A minibinder against a Uma2 family endonuclease

The starting design was an 80-residue minibinder set against a Uma2 family endonuclease from Microcystis aeruginosa, or possibly one domain of it. All structures and binding outcomes here were computer predictions, not measurements.

Target sequence: MSPMGTRHASIVDRLIQLLYQKLGQKIILRVQNPLRLNNNSQPEPDLSLLIPRSDFYVAAHPCPQDIYLIIEVSDSTFDYDRYTEISLYAEANIEEVWIVNREEECLEVYRHPLHDSYQAIQKYYRGESIFIESFPEIELTLMAIIREGLCGDAGSPP

Starting binder sequence: QRELRNARFVFEVALYQLLFVIRRVLEAYAEYRASRSSGGSDSDRATANLRRYIRRFFFKLRQFLKARRELRLVRARARQ

Here is the predicted structure of the unmutated complex.
């Protein structure tokens, strides 16, 4: 795991606070820790929202059916590595993935996996509201996730 | 405005998906060529893998063309 810059860390910390505030005991939030997508793939996404279990997954890392949402924070719109990661999640049948794009200050939402791609793909910008597909009654705003001009405006370069 | 932004984004994702699968086909073809000299179960596996990625390429190509068409239609509506 690479050291992360202050802007990246700030967004992750905001998301942790927001998600626990909104969802509480409805989830376990895993932060930069492994998931088991299959025997050969154990990514460590910035955040993953998991079905609650009393053992907190001590017996084994979460697998795809345990996962409501994966969130990654990225400093670029697209590159080969990011698409490879998204395809990996789709192939594993992860139902929903969010990419927080720091450079464009937008949220990319990928839903409904089919093979190695997502069939419902949408981008949201500042001032727009979103929901997590598994929790449609809970509204989130992009402002609460991505705040332009935060102290981290001088954060580490990507 | 939102419809146009989303159509552009879908097109961009479809383009990267197509480029990604093209690379995978080329890699699978190289592995297939190398396996012909070895033979056996490795050759069967490489052939099956190549066929899989060729099928995925045509799927991604169709999705790309669909996304391109949708973007053209949305742009045409936006000019009114």
């Amino acid at each position: 795991m690479s050291p992360m810059g202050t802007r990246h860390a700030s967004i992750v910390d905001r998301l942790i606070q927001l998600l626990y505030q909104k969802l509480g005991q409805k989830i376990i939030l895993r932060v930069q820790n492994p998931l088991r997508l299959n025997n050969n793939s154990q990514p460590e996404p910035d955040l993953s929202l998991l079905i609650p279990r009393s053992d907190f997954y001590v017996a084994a890392h979460p697998c795809p059916q345990d996962i409501y949402l994966i969130i990654e924070v990225s400093d670029s719109t697209f590159d080969y590595d990011r698409y490879t990661e998204i395809s990996l999640y789709a192939e594993a049948n992860i139902e929903e993935v969010w990419i927080v794009n720091r450079e464009e200050e937008c949220l990319e939402v990928y839903r409904h996996p089919l093979h190695d791609s997502y069939q419902a793909i949408q981008k949201y910008y500042r001032g727009e509201s979103i929901f997590i597909e598994s929790f449609p009654e809970i509204e989130l705003t992009l402002m609460a996730i991505i705040r332009e001009g935060l102290c981290g405006d001088a954060g580490s370069p990507p | 405005q939102r419809e146009l932004r989303n159509a552009r984004f879908v097109f961009e994702v479809a383009l990267y998906q197509l480029l990604f699968v093209i690379r995978r086909v080329l890699e699978a073809y190289a592995e297939y060529r190398a396996s012909r000299s070895s033979g056996g179960s490795d050759s069967d596996r490489a052939t099956a893998n190549l066929r899989r990625y060729i099928r995925r390429f045509f799927f991604k190509l169709r999705q790309f063309l669909k996304a391109r068409r949708e973007l053209r239609l949305v742009r045409a509506r936006a000019r009114q």

The binder met the target with two helices. The first ran along the target's strand at Ile121 to Lys123, past Phe78, to a helix bearing Tyr80 and Tyr83. The second reached the target's loop at Leu114 to Asp116. Each step was made on the current lead, the best design up to then. Swapped residues were always the binder's, and their partners the target's.

The first step put glutamine in place of Asn6, which rested on Gln122 and hydrogen-bonded to the Lys123 backbone. The swap left predicted binding about the same, and the lead stood. The longer amide added a bond to the Ile121 backbone, but the binder's Arg5 lost its salt bridge to Glu128, perhaps cancelling the gain.

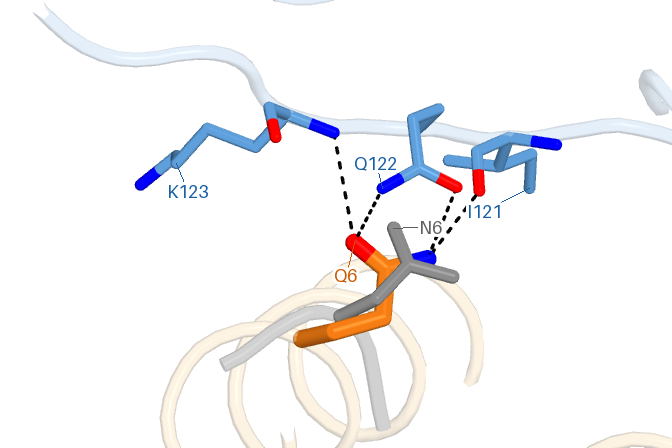
Glutamine in place of Asn6 near Ile121, Gln122 and Lys123, with the old side chain gray, the new one orange and the target's residues blue. These views use one predicted model apiece and draw its polar contacts as dashes; the text counts only contacts that most of the models share.

Next came isoleucine in place of Asn6, valine in place of Phe9, arginine in place of Gln17 and tyrosine in place of Arg24. Phe9 had lain against Phe78, Glu108 and Ile121 to Lys123, and Gln17 against Tyr83, while Arg24 had no steady partner. According to the model, these swaps decreased binding, and they were dropped. No reliable pose emerged. Losing the ring at 9 and the amide at 6 may have loosened the hold on the strand.

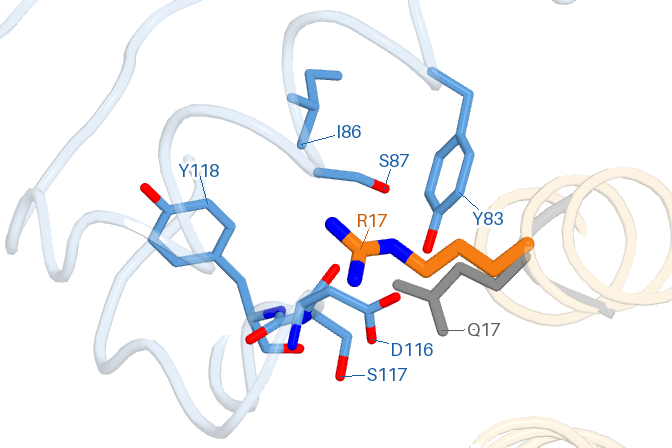
Arginine in place of Gln17, laid onto the earlier pose, near the target's Tyr83, Ile86 and Ser87.

The third step tried tyrosine in place of both Phe9 and Phe20, and aspartate in place of Glu12. Phe20 had leaned on Tyr80 and Tyr83, and Glu12 had grazed Phe78. With these applied, the hold on the target was expected to weaken, so the lead stayed. The variant could not be placed with confidence. An added hydroxyl can be costly on a partly buried ring, though no swap was isolated.

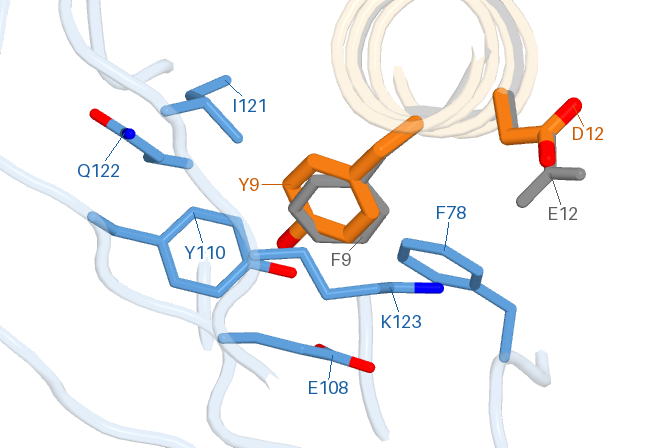
Tyrosine in place of Phe9 and aspartate in place of Glu12, laid onto the earlier pose, near the target's Phe78, Glu108 and Ile121.

Valine then went in place of Arg5, which touched Tyr125 and paired with Glu128, and histidine in place of Arg56, which paired with Glu91 and Asp116. The modelled binder held the target less firmly and was set aside. Its position was uncertain. Removing positive charge from two acidic patches at once was a plausible cause.

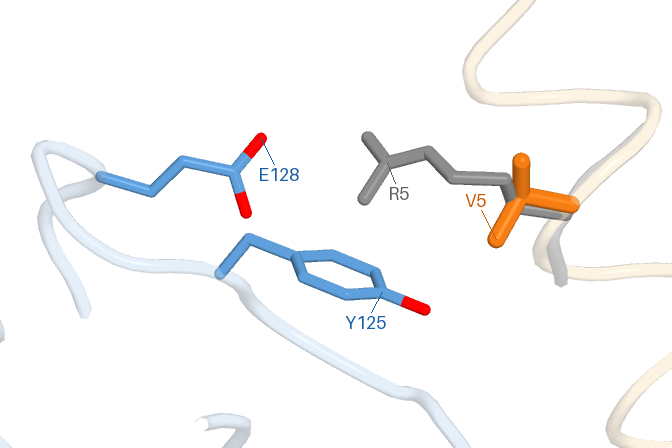
Valine in place of Arg5, near the target's Tyr125 and Glu128.

The fifth step put alanine in place of Tyr16, phenylalanine in place of Gln17 and alanine in place of Arg56. These had contacted Phe78, Tyr83 and the Glu91 and Asp116 pair, respectively. Once they were adopted, the target was predicted to be held more tightly, making this the current lead. Ala16 sat against Tyr83, Phe17 covered Tyr83 and Ile86, and Ala56 only brushed Asp116. A small residue beside a large nonpolar one probably suited this patch, and the salt bridges from 56 were dispensable in this combination.

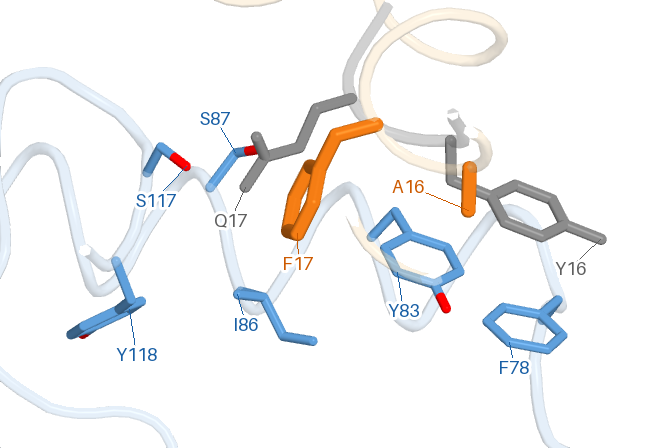
Phenylalanine in place of Gln17 and alanine in place of Tyr16, near the target's Phe78, Tyr83 and Ile86.

The following step put isoleucine in place of both Arg5 and Phe17, alanine in place of Glu27 and aspartate in place of Lys60. Arg5 and Phe17 had the partners already described, Glu27 had no steady one, and Lys60 formed a salt bridge with Asp116. When these were introduced, computed binding weakened sharply, and none was kept. There was no dependable pose, but aspartate at 60 would have faced a like charge, and the pairing of Arg5 with Glu128 was removed too.

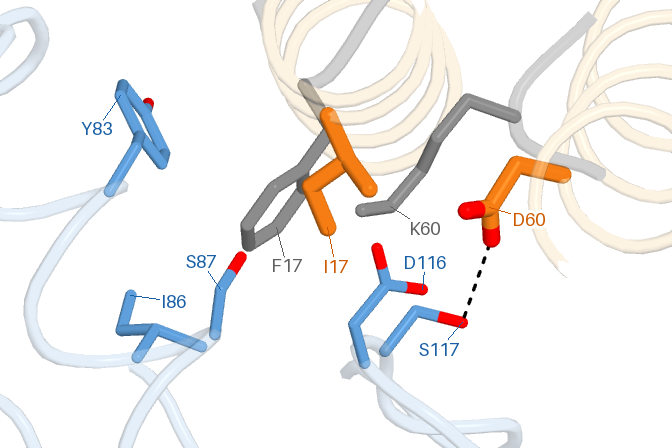
Isoleucine in place of Phe17 and aspartate in place of Lys60, near the target's Tyr83, Ile86 and Asp116.

The seventh step placed alanine at Val13, which touched Ile121, arginine at Ser37, a loop residue without steady contact, and histidine at Phe59, which lay on Leu114 and His115. These rendered the binder less potent in the prediction, and the lead was unchanged. The model settled on no clear pose, leaving the cause unresolved.

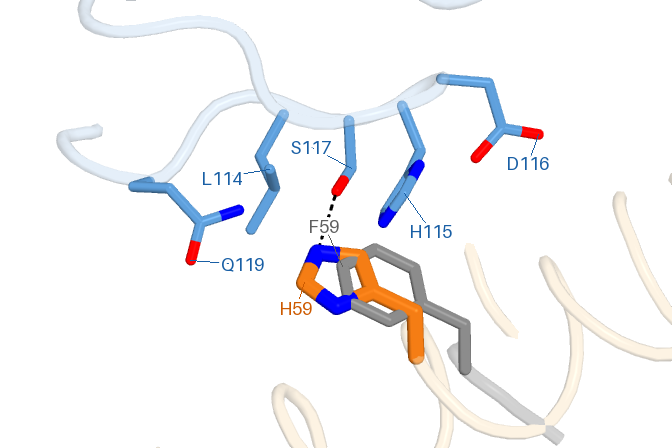
Histidine in place of Phe59, near the target's Leu114, His115 and Gln119.

A single swap followed, methionine in place of Phe17, whose ring covered Tyr83 and Ile86. According to the model it increased binding, and it became the current lead. Met17 retained only Tyr83, so the contacts did not explain the gain. A flexible nonpolar chain may have fitted more easily among the neighbours present at that stage.

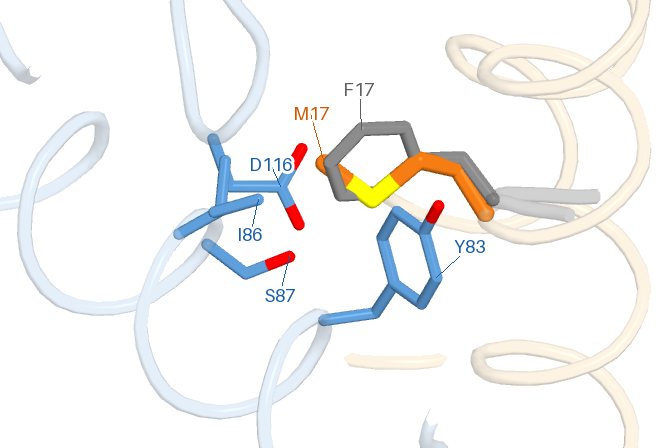
Methionine in place of Phe17, near the target's Tyr83 and Ile86.

The ninth step put phenylalanine in place of Met17, valine in place of Phe20, lysine in place of Arg24 and serine in place of Gly39. Met17 had touched Tyr83, and Phe20 both Tyr80 and Thr84. Arg24 had skimmed Thr84, and Gly39 had no regular partner. With these applied, the hold was expected to strengthen, and all were carried forward. Phe17 regained Ile86, Val20 kept Tyr80, and the other two changed little. Since phenylalanine alone had ranked below methionine, the gain probably depended on its companions, perhaps the smaller residue one helical turn away at 20.

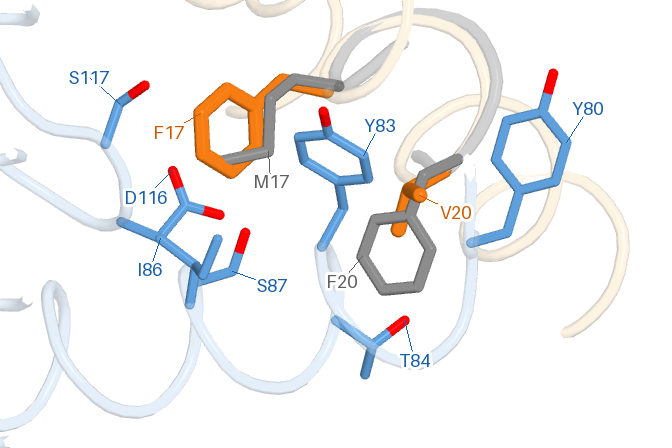
Phenylalanine in place of Met17 and valine in place of Phe20, near the target's Tyr80, Tyr83, Thr84 and Ile86.

Then came leucine in place of Ala16, histidine in place of Phe17, isoleucine in place of Val20 and leucine in place of Phe59. The first three had covered Tyr80, Tyr83 and Ile86 between them, and Phe59 had met Leu114, His115 and Ser117. The modelled binder held the target far less firmly and was discarded. Leu16 and Ile20 both touched Tyr83, but His17 left it for Ser117, and Leu59 made no lasting contact. Losing cover on both the helix and the loop likely contributed.

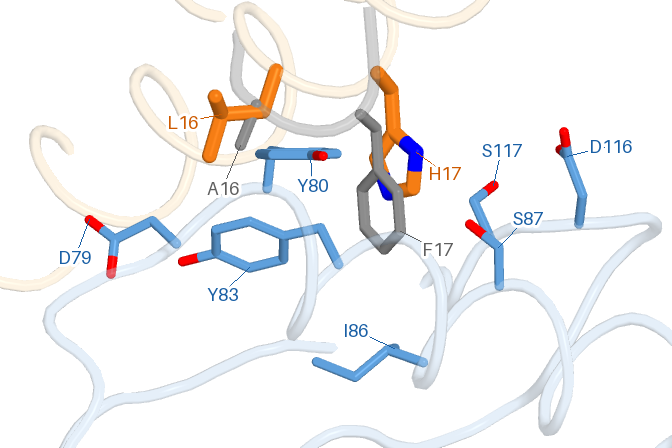
Histidine in place of Phe17 and leucine in place of Ala16, near the target's Tyr80, Tyr83, Ile86 and Ser117.

The eleventh step put histidine in place of Phe59, on that same loop, and asparagine in place of Lys60, the partner of Asp116. With both adopted, the target was predicted to be held more tightly, giving a new lead. His59 kept Leu114 and His115 and hydrogen-bonded to Gln119, while Asn60 bonded to Ser117 and the His115 backbone. The binder's Phe17 also reached Tyr110, though its Asn6 lost its backbone bonds. Neutral polar groups seemed to suit this loop, and histidine's earlier poor showing may have reflected its context.

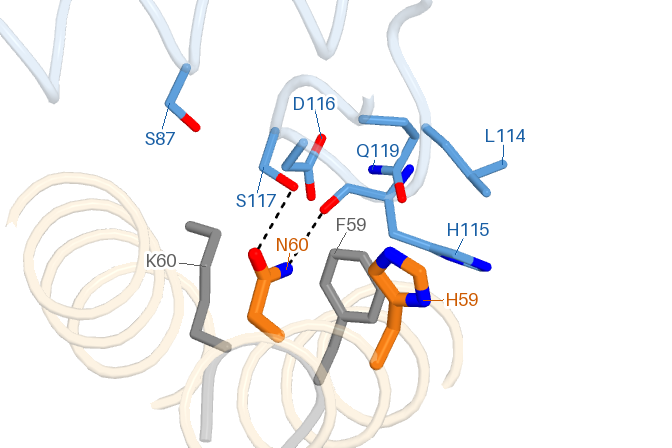
Histidine in place of Phe59 and asparagine in place of Lys60, near the target's Leu114 to Ser117 and Gln119.

Next were glutamine in place of Arg2, methionine in place of Phe9 and glycine in place of Ala16. Arg2 had paired with Glu128, Phe9 had lain on Glu108, Ile121 and Lys123, and Ala16 on Tyr80 and Tyr83. When these were introduced, computed binding fell steeply, and the lead stood. No trustworthy pose resulted. The lost charge, the lost ring and a helix-weakening glycine were all possible causes.

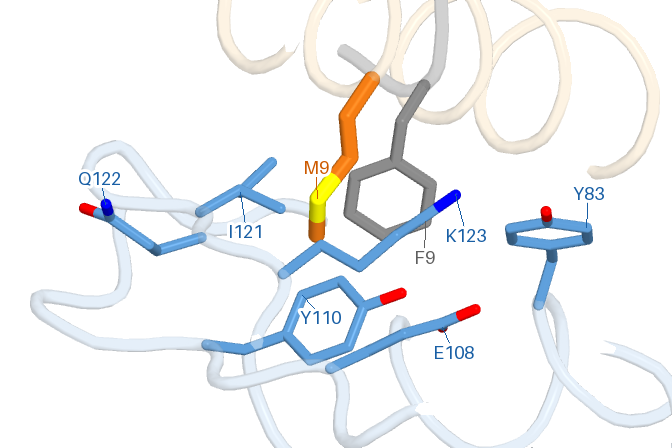
Methionine in place of Phe9, near the target's Glu108, Ile121 and Lys123.

The thirteenth step put glutamate in place of Arg2, opposite Glu128, methionine in place of Glu12, which rested on Phe78, and serine in place of Gln63, which just reached Gln119. These rendered the binder far less potent in the prediction and were dropped. Its placement was unresolved, but reversing the charge facing Glu128 would plausibly have turned attraction into repulsion.

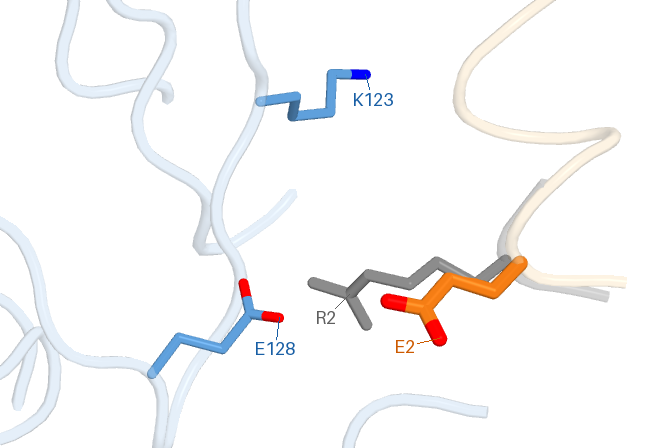
Glutamate in place of Arg2, laid onto the earlier pose, near the target's Lys123 and Glu128.

Another step put glutamine in place of Asn6, isoleucine in place of Val13, serine in place of Phe17 and glutamate in place of Ser41. Asn6 by then only grazed Gln122 and Lys123, Val13 touched Tyr83 and Ile121, and Ser41 had no steady partner. Phe17 spanned Tyr83, Ile86, Ser87, Tyr110 and Ser117. According to the model, binding decreased, and the lead was retained. Gln6 hydrogen-bonded along the strand and Ile13 added Tyr110, but Ser17 scarcely reached Ser117. Vacating the ring's site probably outweighed those gains.

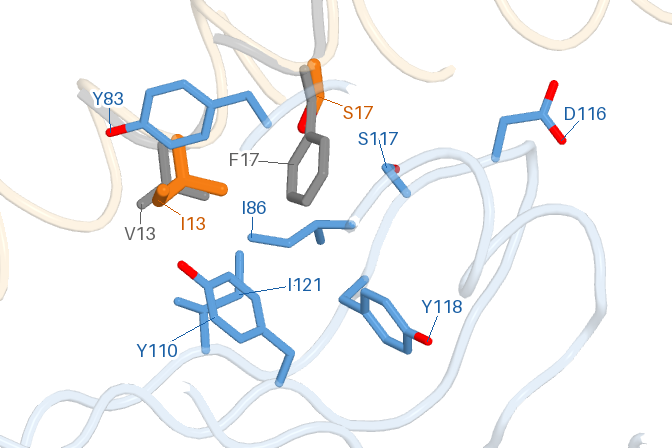
Serine in place of Phe17 and isoleucine in place of Val13, near the target's Tyr83, Ile86, Tyr110 and Ile121.

The fifteenth step put glutamine in place of Asn6, alanine in place of both Val13 and Glu31, and lysine in place of Arg52. Asn6 and Val13 sat as before, Glu31 had no steady contact, and Arg52 paired with Glu91 and Asp116. With these applied, the hold was expected to strengthen, and this became the current lead. Gln6 bonded to Gln122 and the backbones of Ile121 and Lys123. Ala13 kept valine's partners, Lys52 kept Glu91, and the binder's Phe17 gained Ile121. A smaller residue at 13 may have let the helix settle closer, though it had also appeared in a losing set, and Gln6 alone had earlier been neutral.

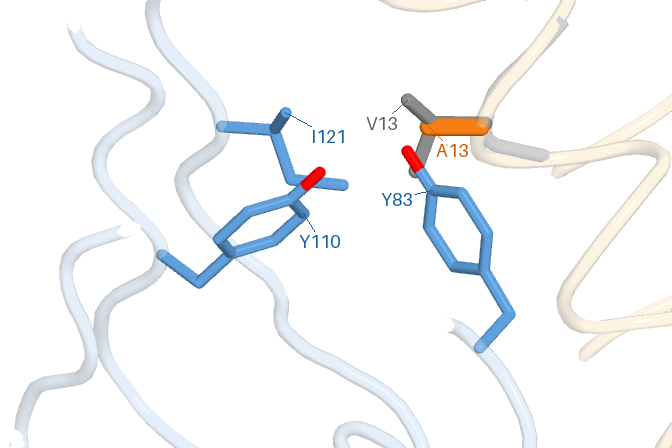
Alanine in place of Val13, near the target's Tyr83, Tyr110 and Ile121.

Proline then went in place of Ala13, tyrosine in place of Phe17 and arginine in place of Lys24. Ala13 and Phe17 had shared Tyr83 and Ile121, and Lys24 now bonded to Ser87 and paired with Glu91 and Asp116. The modelled binder held the target far less firmly and was rejected. It had moved elsewhere, with Tyr17 against the target's Gln25, Ile28, Pro52 to Ser54 and Phe56, and Arg24 by Ser134 and Phe135. Proline may have distorted the helix, or the hydroxyl may have fitted the original site poorly.

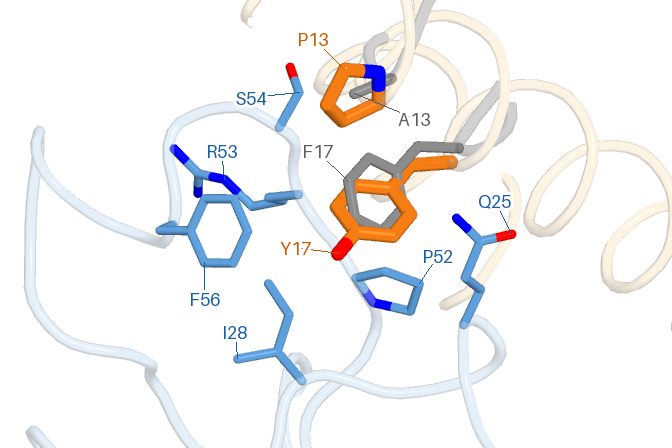
Tyrosine in place of Phe17 and proline in place of Ala13, with the old binder laid onto the new pose, near the target's Gln25, Ile28, Pro52 and Phe56.

The best design overall came from the fifteenth step. It had a confidently modelled interface and was predicted to bind far better than the start.

Final binder sequence: QRELRQARFVFEAALAFLLVVIRKVLEAYAAYRASRSSSGSDSDRATANLRKYIRAFFHNLRQFLKARRELRLVRARARQ

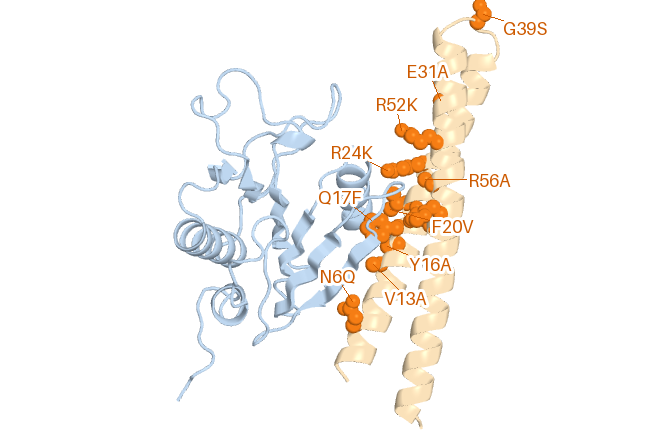
The final complex, with the target pale blue, the binder pale orange and side chains that differ from the start as orange spheres.

The predictions favored a nonpolar centre with polar edges, although most swaps came in groups and could not be credited singly. At the centre, the binder's Phe9 lay on the target's Ile121 to Lys123 strand, and Phe17 spanned Tyr83, Ile86, Tyr110 and Ile121. Methionine also served at 17 in an earlier setting. Small nonpolar residues at 13, 16 and 20 fitted around the target's Tyr83.

At the edges, the favored binder had arginine at 2 facing Glu128, arginine at 5 on Tyr125, and an amide at 6 for the strand's backbone. Lysines at 24 and 52 met the acidic patch of Glu91 and Asp116, while histidine at 59 and asparagine at 60 hydrogen-bonded around the His115 loop. The predictions disfavored designs that replaced Phe9, Arg2 or Arg5, put polar or β-branched residues at 17, set acids opposite Glu128 or Asp116, or placed glycine or proline within the first helix.